The target is the bacterial cobaltochelatase CobN, possibly just one domain of it.

Target sequence: MLKIVAIVWQSYYNMLLKASKDIKDFSVKVYSVRALENERQKLEDALKELDDADIVFFYRSNESVWEEIERKVKEGGIKGKIVCLGHDPSYWTLSNWSRTLGSL

Starting minibinder: SDDEDLEYLIAQLEYVKGFAEDFFPGADNPEEAKINAVALLLALAIVSASIDDEDFDPDDEEGEYVFELYEELERLAYEILQRASQ

All structures and binding effects described here are predicted by computation, and none has been measured in a laboratory.

Does F19E/G26K gain or lose predicted affinity relative to the starting design?

Prediction: It gains affinity and becomes the best design so far. In the binder's first helix, Phe19 lies against the target's Val83 and Trp97, while Glu19 keeps only Trp97. Binder loop position 26 makes no lasting contact as either glycine or lysine. The contacts do not readily explain the gain.

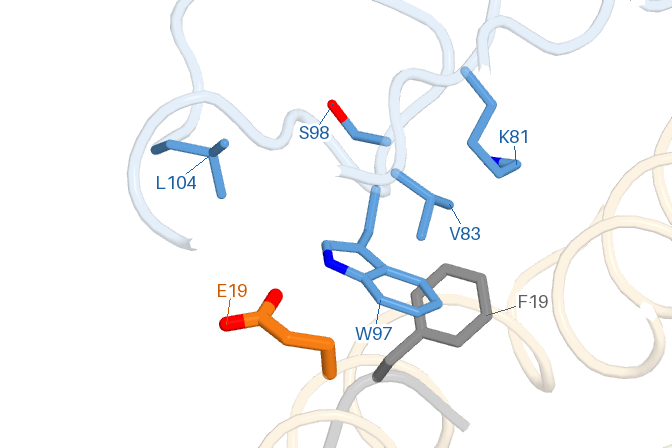
F19E near the target's Val83 and Trp97, with the old side chain gray, the new one orange and target residues blue. In every panel, a dashed line is a polar contact in that particular model; the text goes by what most predictions agree on, which may be fewer bonds.

Does Q12N/A20L/I46M improve modelled binding over the best design so far?

Prediction: No, it binds far worse. The shorter Asn12 hydrogen-bonds to the target but no longer reaches its Leu85, and Leu20 finds no steady partner. In the binder's second helix, Met46 trades the target's Met15 for Val8. A flexible methionine may fill this hydrophobic site less snugly than branched isoleucine.

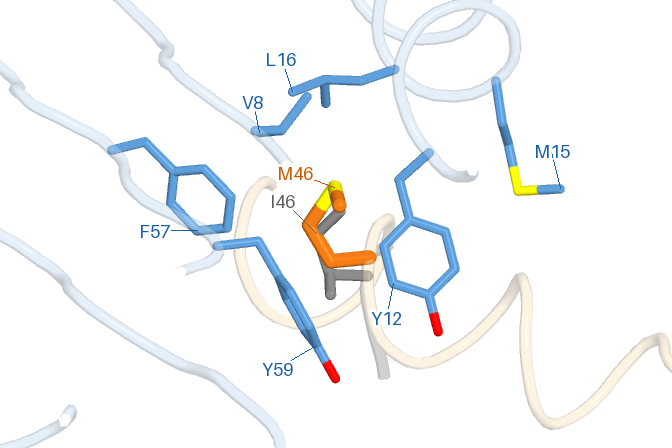
I46M among the target's Val8, Tyr12, Met15, Phe57 and Tyr59.

How does Y8Q/A20K/E32Y compare with the best design so far?

Prediction: It probably underperforms by a wide margin. The binder's Tyr8 rests on the target's His87 and Pro89, whereas Gln8 only grazes that loop, and Lys20 makes no stable contact. Tyr32 reaches the target's Thr100 and Leu101 but, being uncharged, cannot replace Glu32's salt bridges to the target's Lys81 and Arg99.

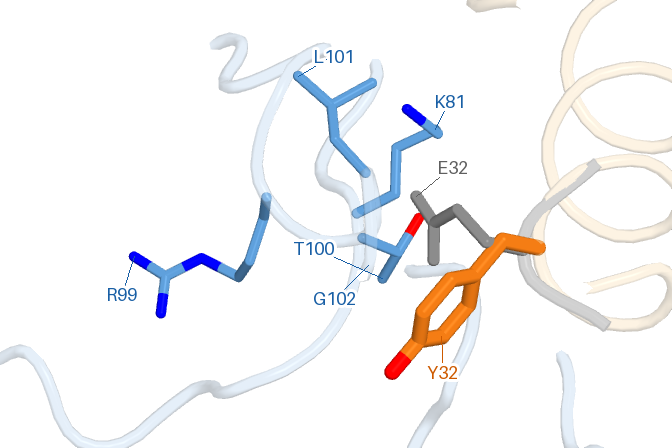
E32Y beside the target's Lys81, Arg99, Thr100 and Leu101.

True or false: Q12F/Y15F raises predicted affinity.

Prediction: False; affinity goes down. Both phenylalanines sit against the target's Leu85 and Trp92, but polar links disappear. The binder's Gln12 hydrogen-bonds to the target's Gly86 backbone, and its Tyr15 to the target's Ser95, Trp97 and Trp92 backbone. Phenylalanine side chains can do neither, which may contribute to the drop.

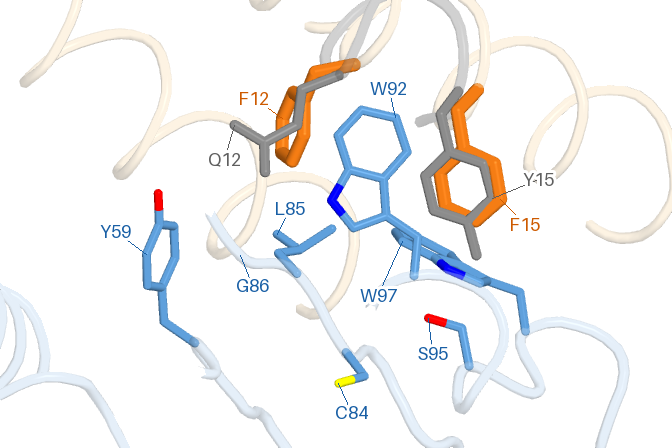
Y15F and Q12F near the target's Leu85, Gly86, Trp92, Ser95 and Trp97.

Is E19D/I46V expected to gain or lose affinity against the best design so far?

Prediction: It loses a great deal of affinity. Asp19 stays on the target's Trp97 and adds a hydrogen bond to its Ser98. The smaller Val46 keeps all of isoleucine's partners and adds the target's Leu16. The cost may lie elsewhere, since the binder's Gln12 loses its backbone hydrogen bond and its Tyr15 lets go of the target's Trp97.

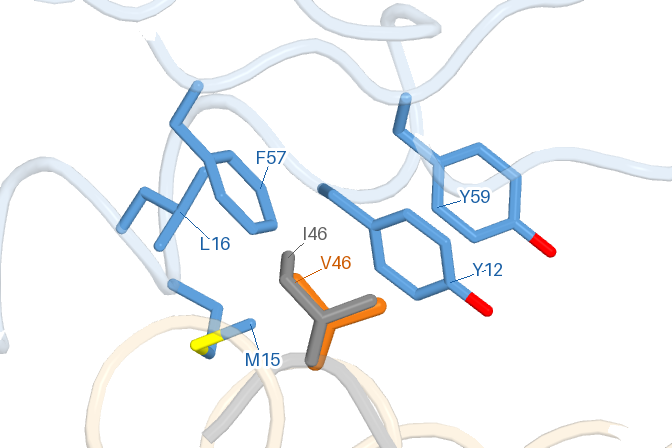
I46V with the target's Tyr12, Met15, Leu16, Phe57 and Tyr59.

Would Y8S/Q12T/Y15I tighten computed binding?

Prediction: No, it binds much more weakly. Three successive turns of the first helix get smaller side chains. Ser8 hardly reaches the target, Thr12 holds only the target's Leu85, and Ile15 touches the target's Trp92 and Leu101 without any of tyrosine's hydrogen bonds. This face seems to need longer reach.

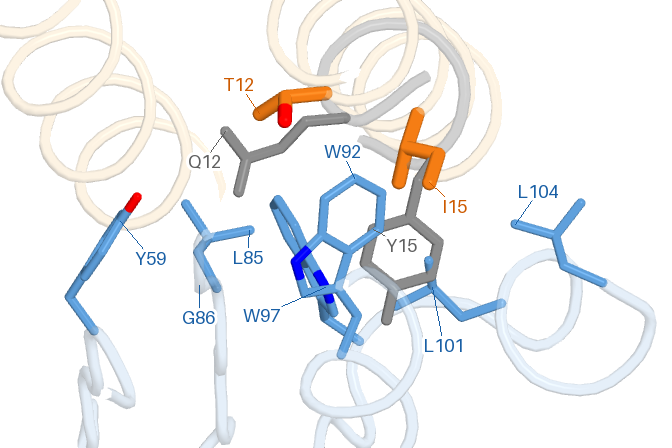
Y15I and Q12T near the target's Leu85, Trp92, Trp97 and Leu101.

How does Q12M/Y15F/A49N measure up to the best design so far?

Prediction: It probably matches it and is not carried forward. Met12 and Phe15 cover the target's Leu85 and Trp92 without the former hydrogen bonds, while Asn49, like alanine, meets the target's Tyr12 and Met15. Those bonds appear dispensable in this combination, perhaps because the nonpolar surface stays covered.

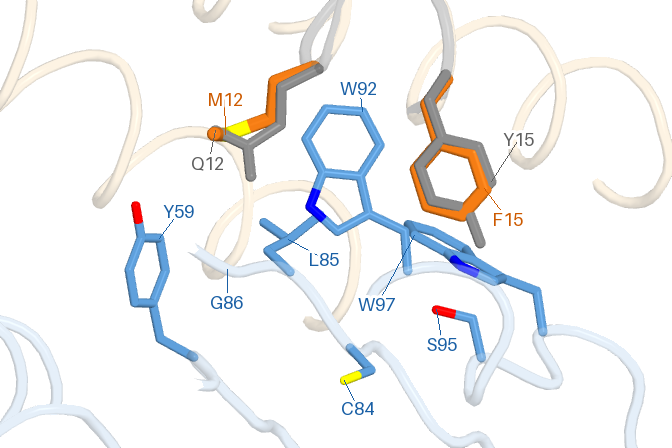
Y15F and Q12M by the target's Leu85, Gly86, Trp92 and Ser95.

True or false: Q12L/Y15I/I35M boosts modelled affinity.

Prediction: False; affinity falls sharply. Leu12 still covers the target's Leu85 and Trp92, but Ile15 leaves that patch for the target's Thr100 and Leu101. On the second helix, Met35 swaps the target's Asp54 for Lys81. Losing the ring at binder position 15 is a plausible cause, suggesting that hydrophobicity alone is not enough there.

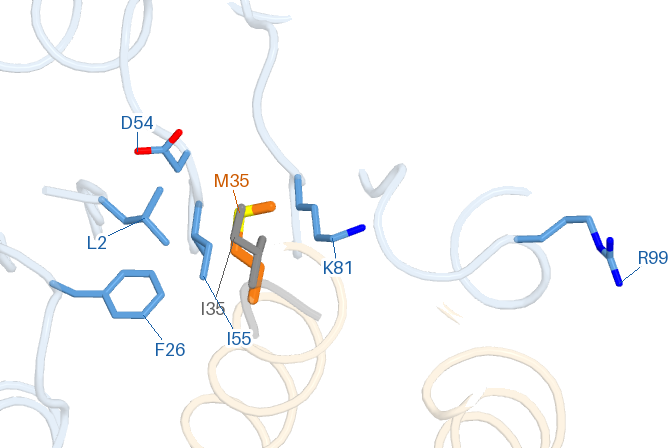
I35M among the target's Leu2, Phe26, Asp54, Ile55 and Lys81.

Does predicted affinity rise or fall with Q12S/Y15Q/E32I?

Prediction: It falls a long way. Ser12 and Gln15 touch only the target's Trp92, giving up its Leu85 and the hydrogen bonds both positions supplied. Ile32 forfeits glutamate's salt bridges and gains nothing steady in return. Both nonpolar coverage and charge pairing suffer, and either could matter.

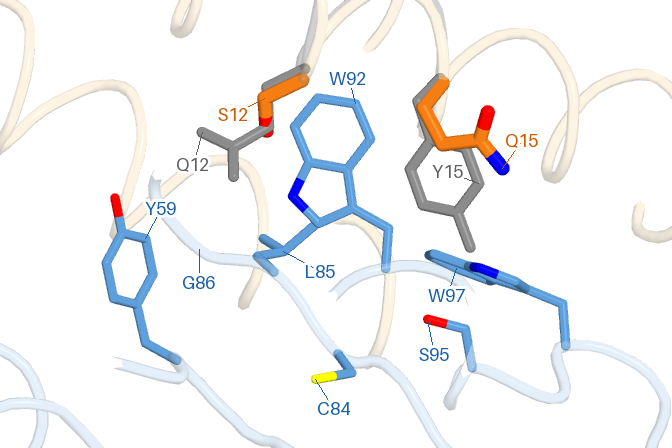
Y15Q and Q12S near the target's Leu85, Gly86, Trp92 and Trp97.

Should F24H/I35F/A39I bind better than the best design so far in the model?

Prediction: No, it binds worse. In the binder's loop, His24 drops phenylalanine's contacts with the target's Lys81 and Trp97. The bulkier Phe35 adds the target's Leu101 and Leu104, and Ile39 extends beyond the target's Ile55 to Lys81, Val83 and Trp97. Touching more residues need not mean a better fit.

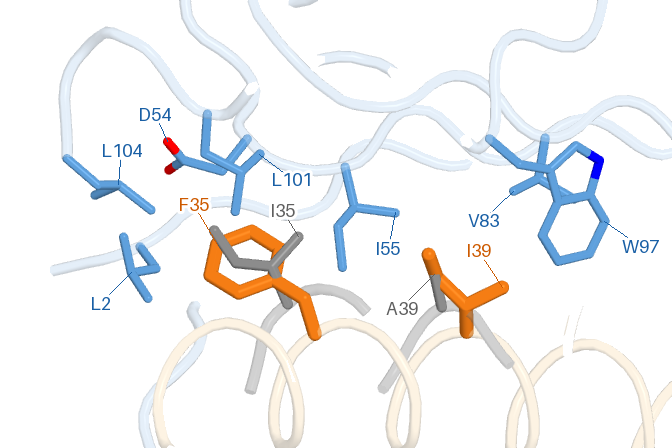
I35F and A39I with the target's Leu2, Ile55, Val83, Trp97 and Leu104.

What does I35H/A45V do relative to the best design so far?

Prediction: It probably does far worse. The binder's Ile35 nestles against the target's Leu2, Phe26, Asp54 and Ile55, but His35 loses Phe26 and Ile55 while picking up Lys81. A polar ring likely suits this largely oily site poorly. Val45 gains packing against the target's Met15 and Leu16 without rescuing the design.

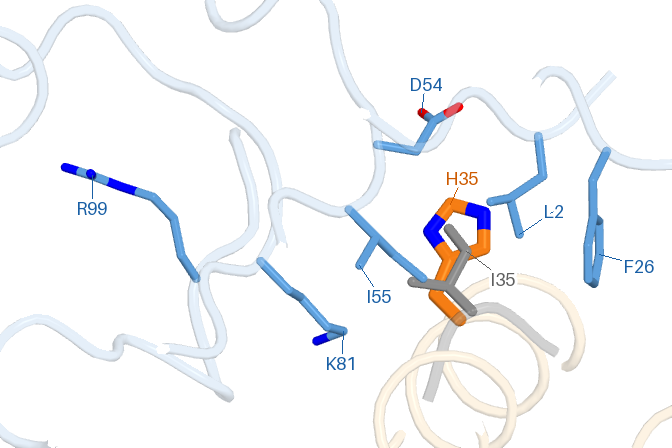
I35H beside the target's Leu2, Phe26, Ile55 and Lys81.

True or false: Y8D/Y15F/E31L increases computed affinity.

Prediction: False; affinity decreases. Asp8 loses tyrosine's hold on the target's His87 and Pro89, and Phe15 keeps the target's Leu85 and Trp92 but no hydrogen bonds. Leu31 stays on the target's Leu2 and adds Leu101 and Leu104. Since Y15F also occurs in a design that holds level, the missing ring at position 8 is a reasonable suspect.

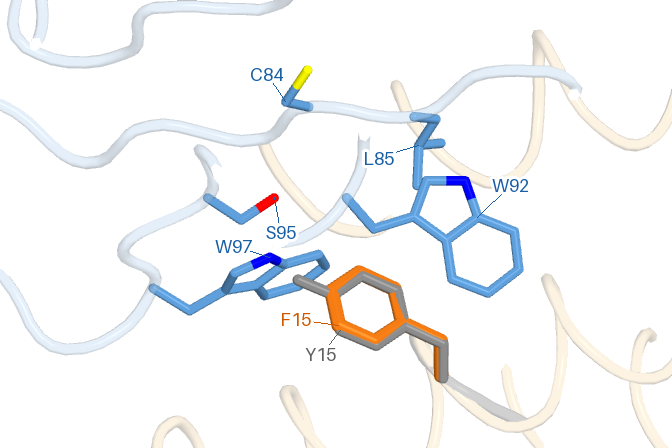
Y15F against the target's Leu85, Trp92, Ser95 and Trp97.

Does V38L/I46M add to or take away from predicted affinity?

Prediction: It takes affinity away. Leu38 keeps valine's partners, the target's Ile23, Phe26 and Ile55, and adds Ile4, while Met46 exchanges the target's Met15 for Leu16. Nearby, the binder's Leu42 loses the target's Ile23, and its Ser50 loses a hydrogen bond to the target's Tyr12. The longer side chains may shift how the second helix sits.

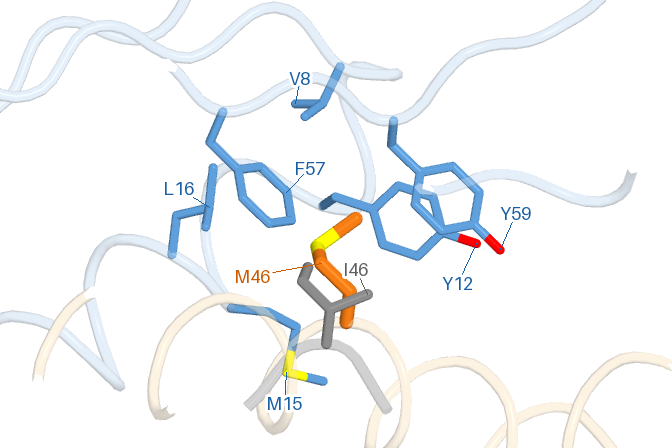
I46M near the target's Tyr12, Met15, Leu16, Phe57 and Tyr59.

Is Y15F/F23A/F24L expected to bind the target better?

Prediction: No, binding stays about the same, so the best design so far stands. Phe15 lies against the target's Leu85, Trp92 and Ser95. Ala23 retains the target's Trp97 and Ser98, while Leu24 loses steady contact. The binder's Ala20 and Ala39 now pack against that same tryptophan, perhaps compensating for the two missing rings.

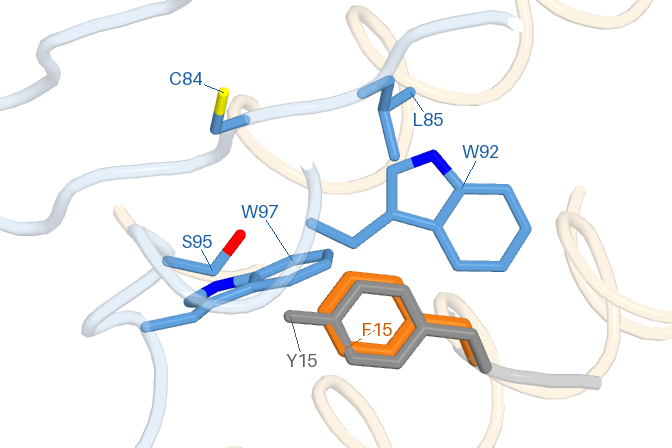
Y15F with the target's Leu85, Trp92 and Ser95.

How does E19W/F23L/A39G fare against the best design so far?

Prediction: It probably underperforms. Trp19 reaches the target's Val83 as well as Trp97, much as the starting phenylalanine does. Leu23 keeps the target's Trp97 but loses Ser98, and Gly39 only brushes the target's Ile55. Glycine removes alanine's methyl group and tends to destabilize helices, which may contribute.

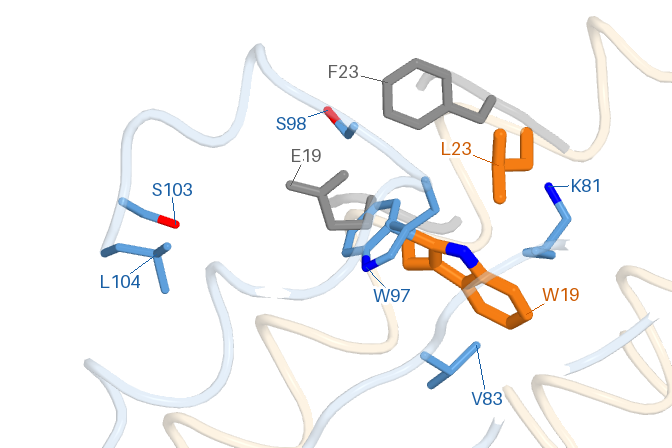
E19W and F23L near the target's Val83, Trp97 and Ser98.

True or false: E32Y/L42A strengthens predicted binding.

Prediction: False; binding weakens greatly. Tyr32 exchanges glutamate's salt bridges for contact with the target's Thr100. The binder's Leu42 spans the target's Ile4, Ile23 and Phe57, but Ala42 reaches only Phe57, probably leaving a hydrophobic hollow unfilled. The two effects cannot be separated here.

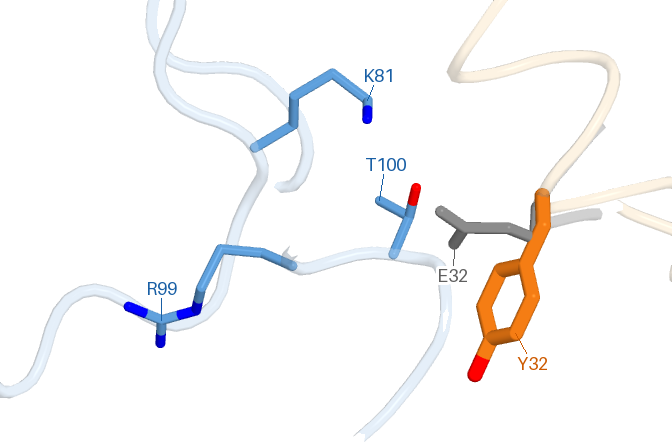
E32Y next to the target's Lys81, Arg99 and Thr100.

Does Q12F/V38A/A49N gain or lose modelled affinity relative to the best design so far?

Prediction: It gains affinity and is carried forward. Phe12 covers the target's Leu85 and Trp92, and the binder's Tyr8 takes over the hydrogen bond to the target's Gly86 backbone. Ala38 keeps the target's Ile23 and Phe26 but releases Ile55, and Asn49 just skims the target's Met15. Unlike Q12F/Y15F, this design retains Tyr15, which may help, though no single mutation can be credited.

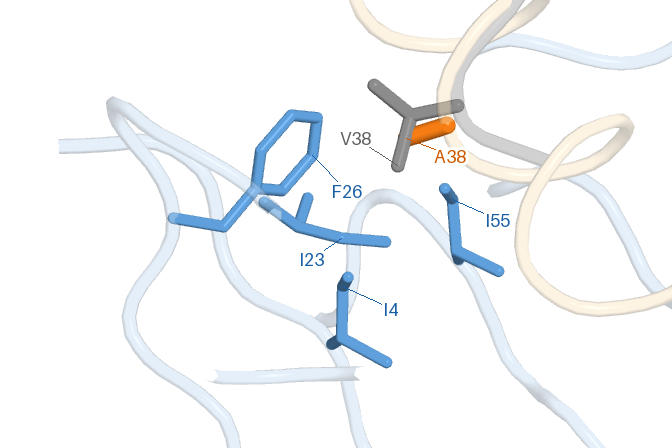
V38A among the target's Ile4, Ile23, Phe26 and Ile55.

Does adding E19Y/A39G to this new best design improve computed binding?

Prediction: No, it binds far worse. Tyr19 touches only the target's Trp97, just as glutamate does. Gly39 loses alanine's contact with the target's Lys81, and the binder's Asn36 and Tyr15 lose hydrogen bonds to the target's Lys81 and Trp97, respectively. Glycine may again be loosening the helix.

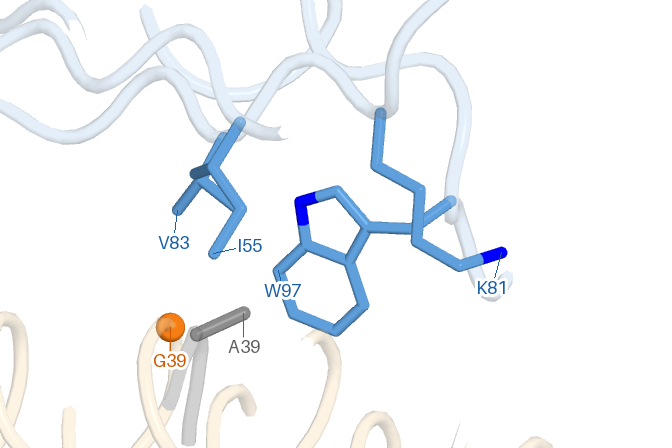
A39G near the target's Ile55, Lys81, Val83 and Trp97.

How does K34R/L40D/A45P compare with the best design so far?

Prediction: It probably falls far short, and no reliable bound arrangement emerges, so its contacts are unknown. The replaced Lys34 forms a salt bridge with the target's Asp25 and lies against its Leu2 and Phe26. Leu40 has no steady target contact, and Ala45 has little. Proline could break the second helix, and Asp40 might disturb the binder's own fold.

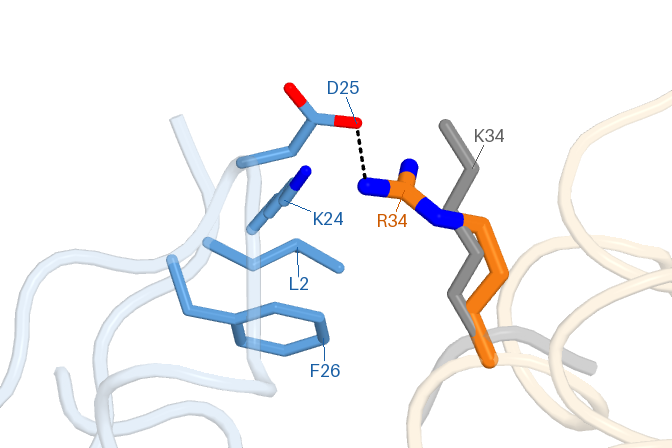
K34R by the target's Leu2, Lys24, Asp25 and Phe26.

The best design overall carries Q12F/F19E/G26K/V38A/A49N. It is predicted to bind far better than the starting design, and its modelled interface is a confident one.

Final sequence: SDDEDLEYLIAFLEYVKGEAEDFFPKADNPEEAKINAAALLLALAIVSNSIDDEDFDPDDEEGEYVFELYEELERLAYEILQRASQ

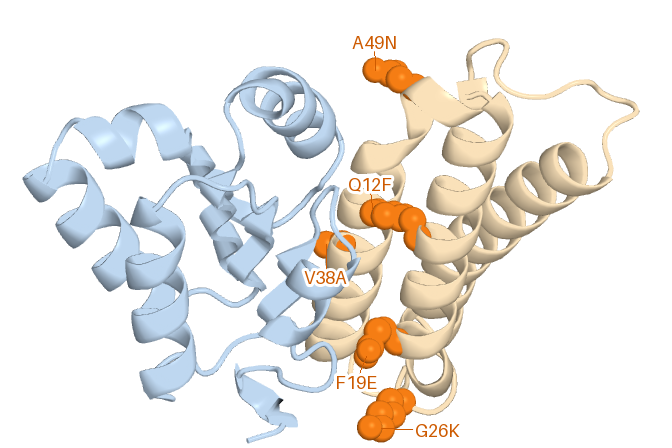
The final complex, with the target pale blue, the binder pale orange and side chains that differ from the start as orange spheres.

What does this target want from a binder? No mutation is tested alone, so the lessons rest on combinations. On the binder's first helix, the predictions favor aromatic side chains along the target's His87, Leu85 and Trp92: Tyr8, Phe12 and Tyr15. Glutamine or methionine can serve at position 12, and phenylalanine is sometimes tolerated at 15. Glutamate is the favored residue at 19, beside the target's Trp97.

On the second helix, they favor branched hydrophobic residues at Ile35, Leu42 and Ile46, covering the target's Leu2, Ile4, Ile23, Phe26, Ile55, Phe57 and Tyr59, with small alanines at 38 and 39. The binder's Lys34 and Asn36 add polar links to the target's Asp25 and Lys81. Binder Glu32 also seems worth keeping, since every design replacing it fares far worse, although its salt bridges are not a steady feature of the final model.

The predictions disfavor removing the ring at binder position 8 or 15, short polar residues at 12, replacing the branched residues at 35, 42 or 46, and putting glycine or proline into the second helix.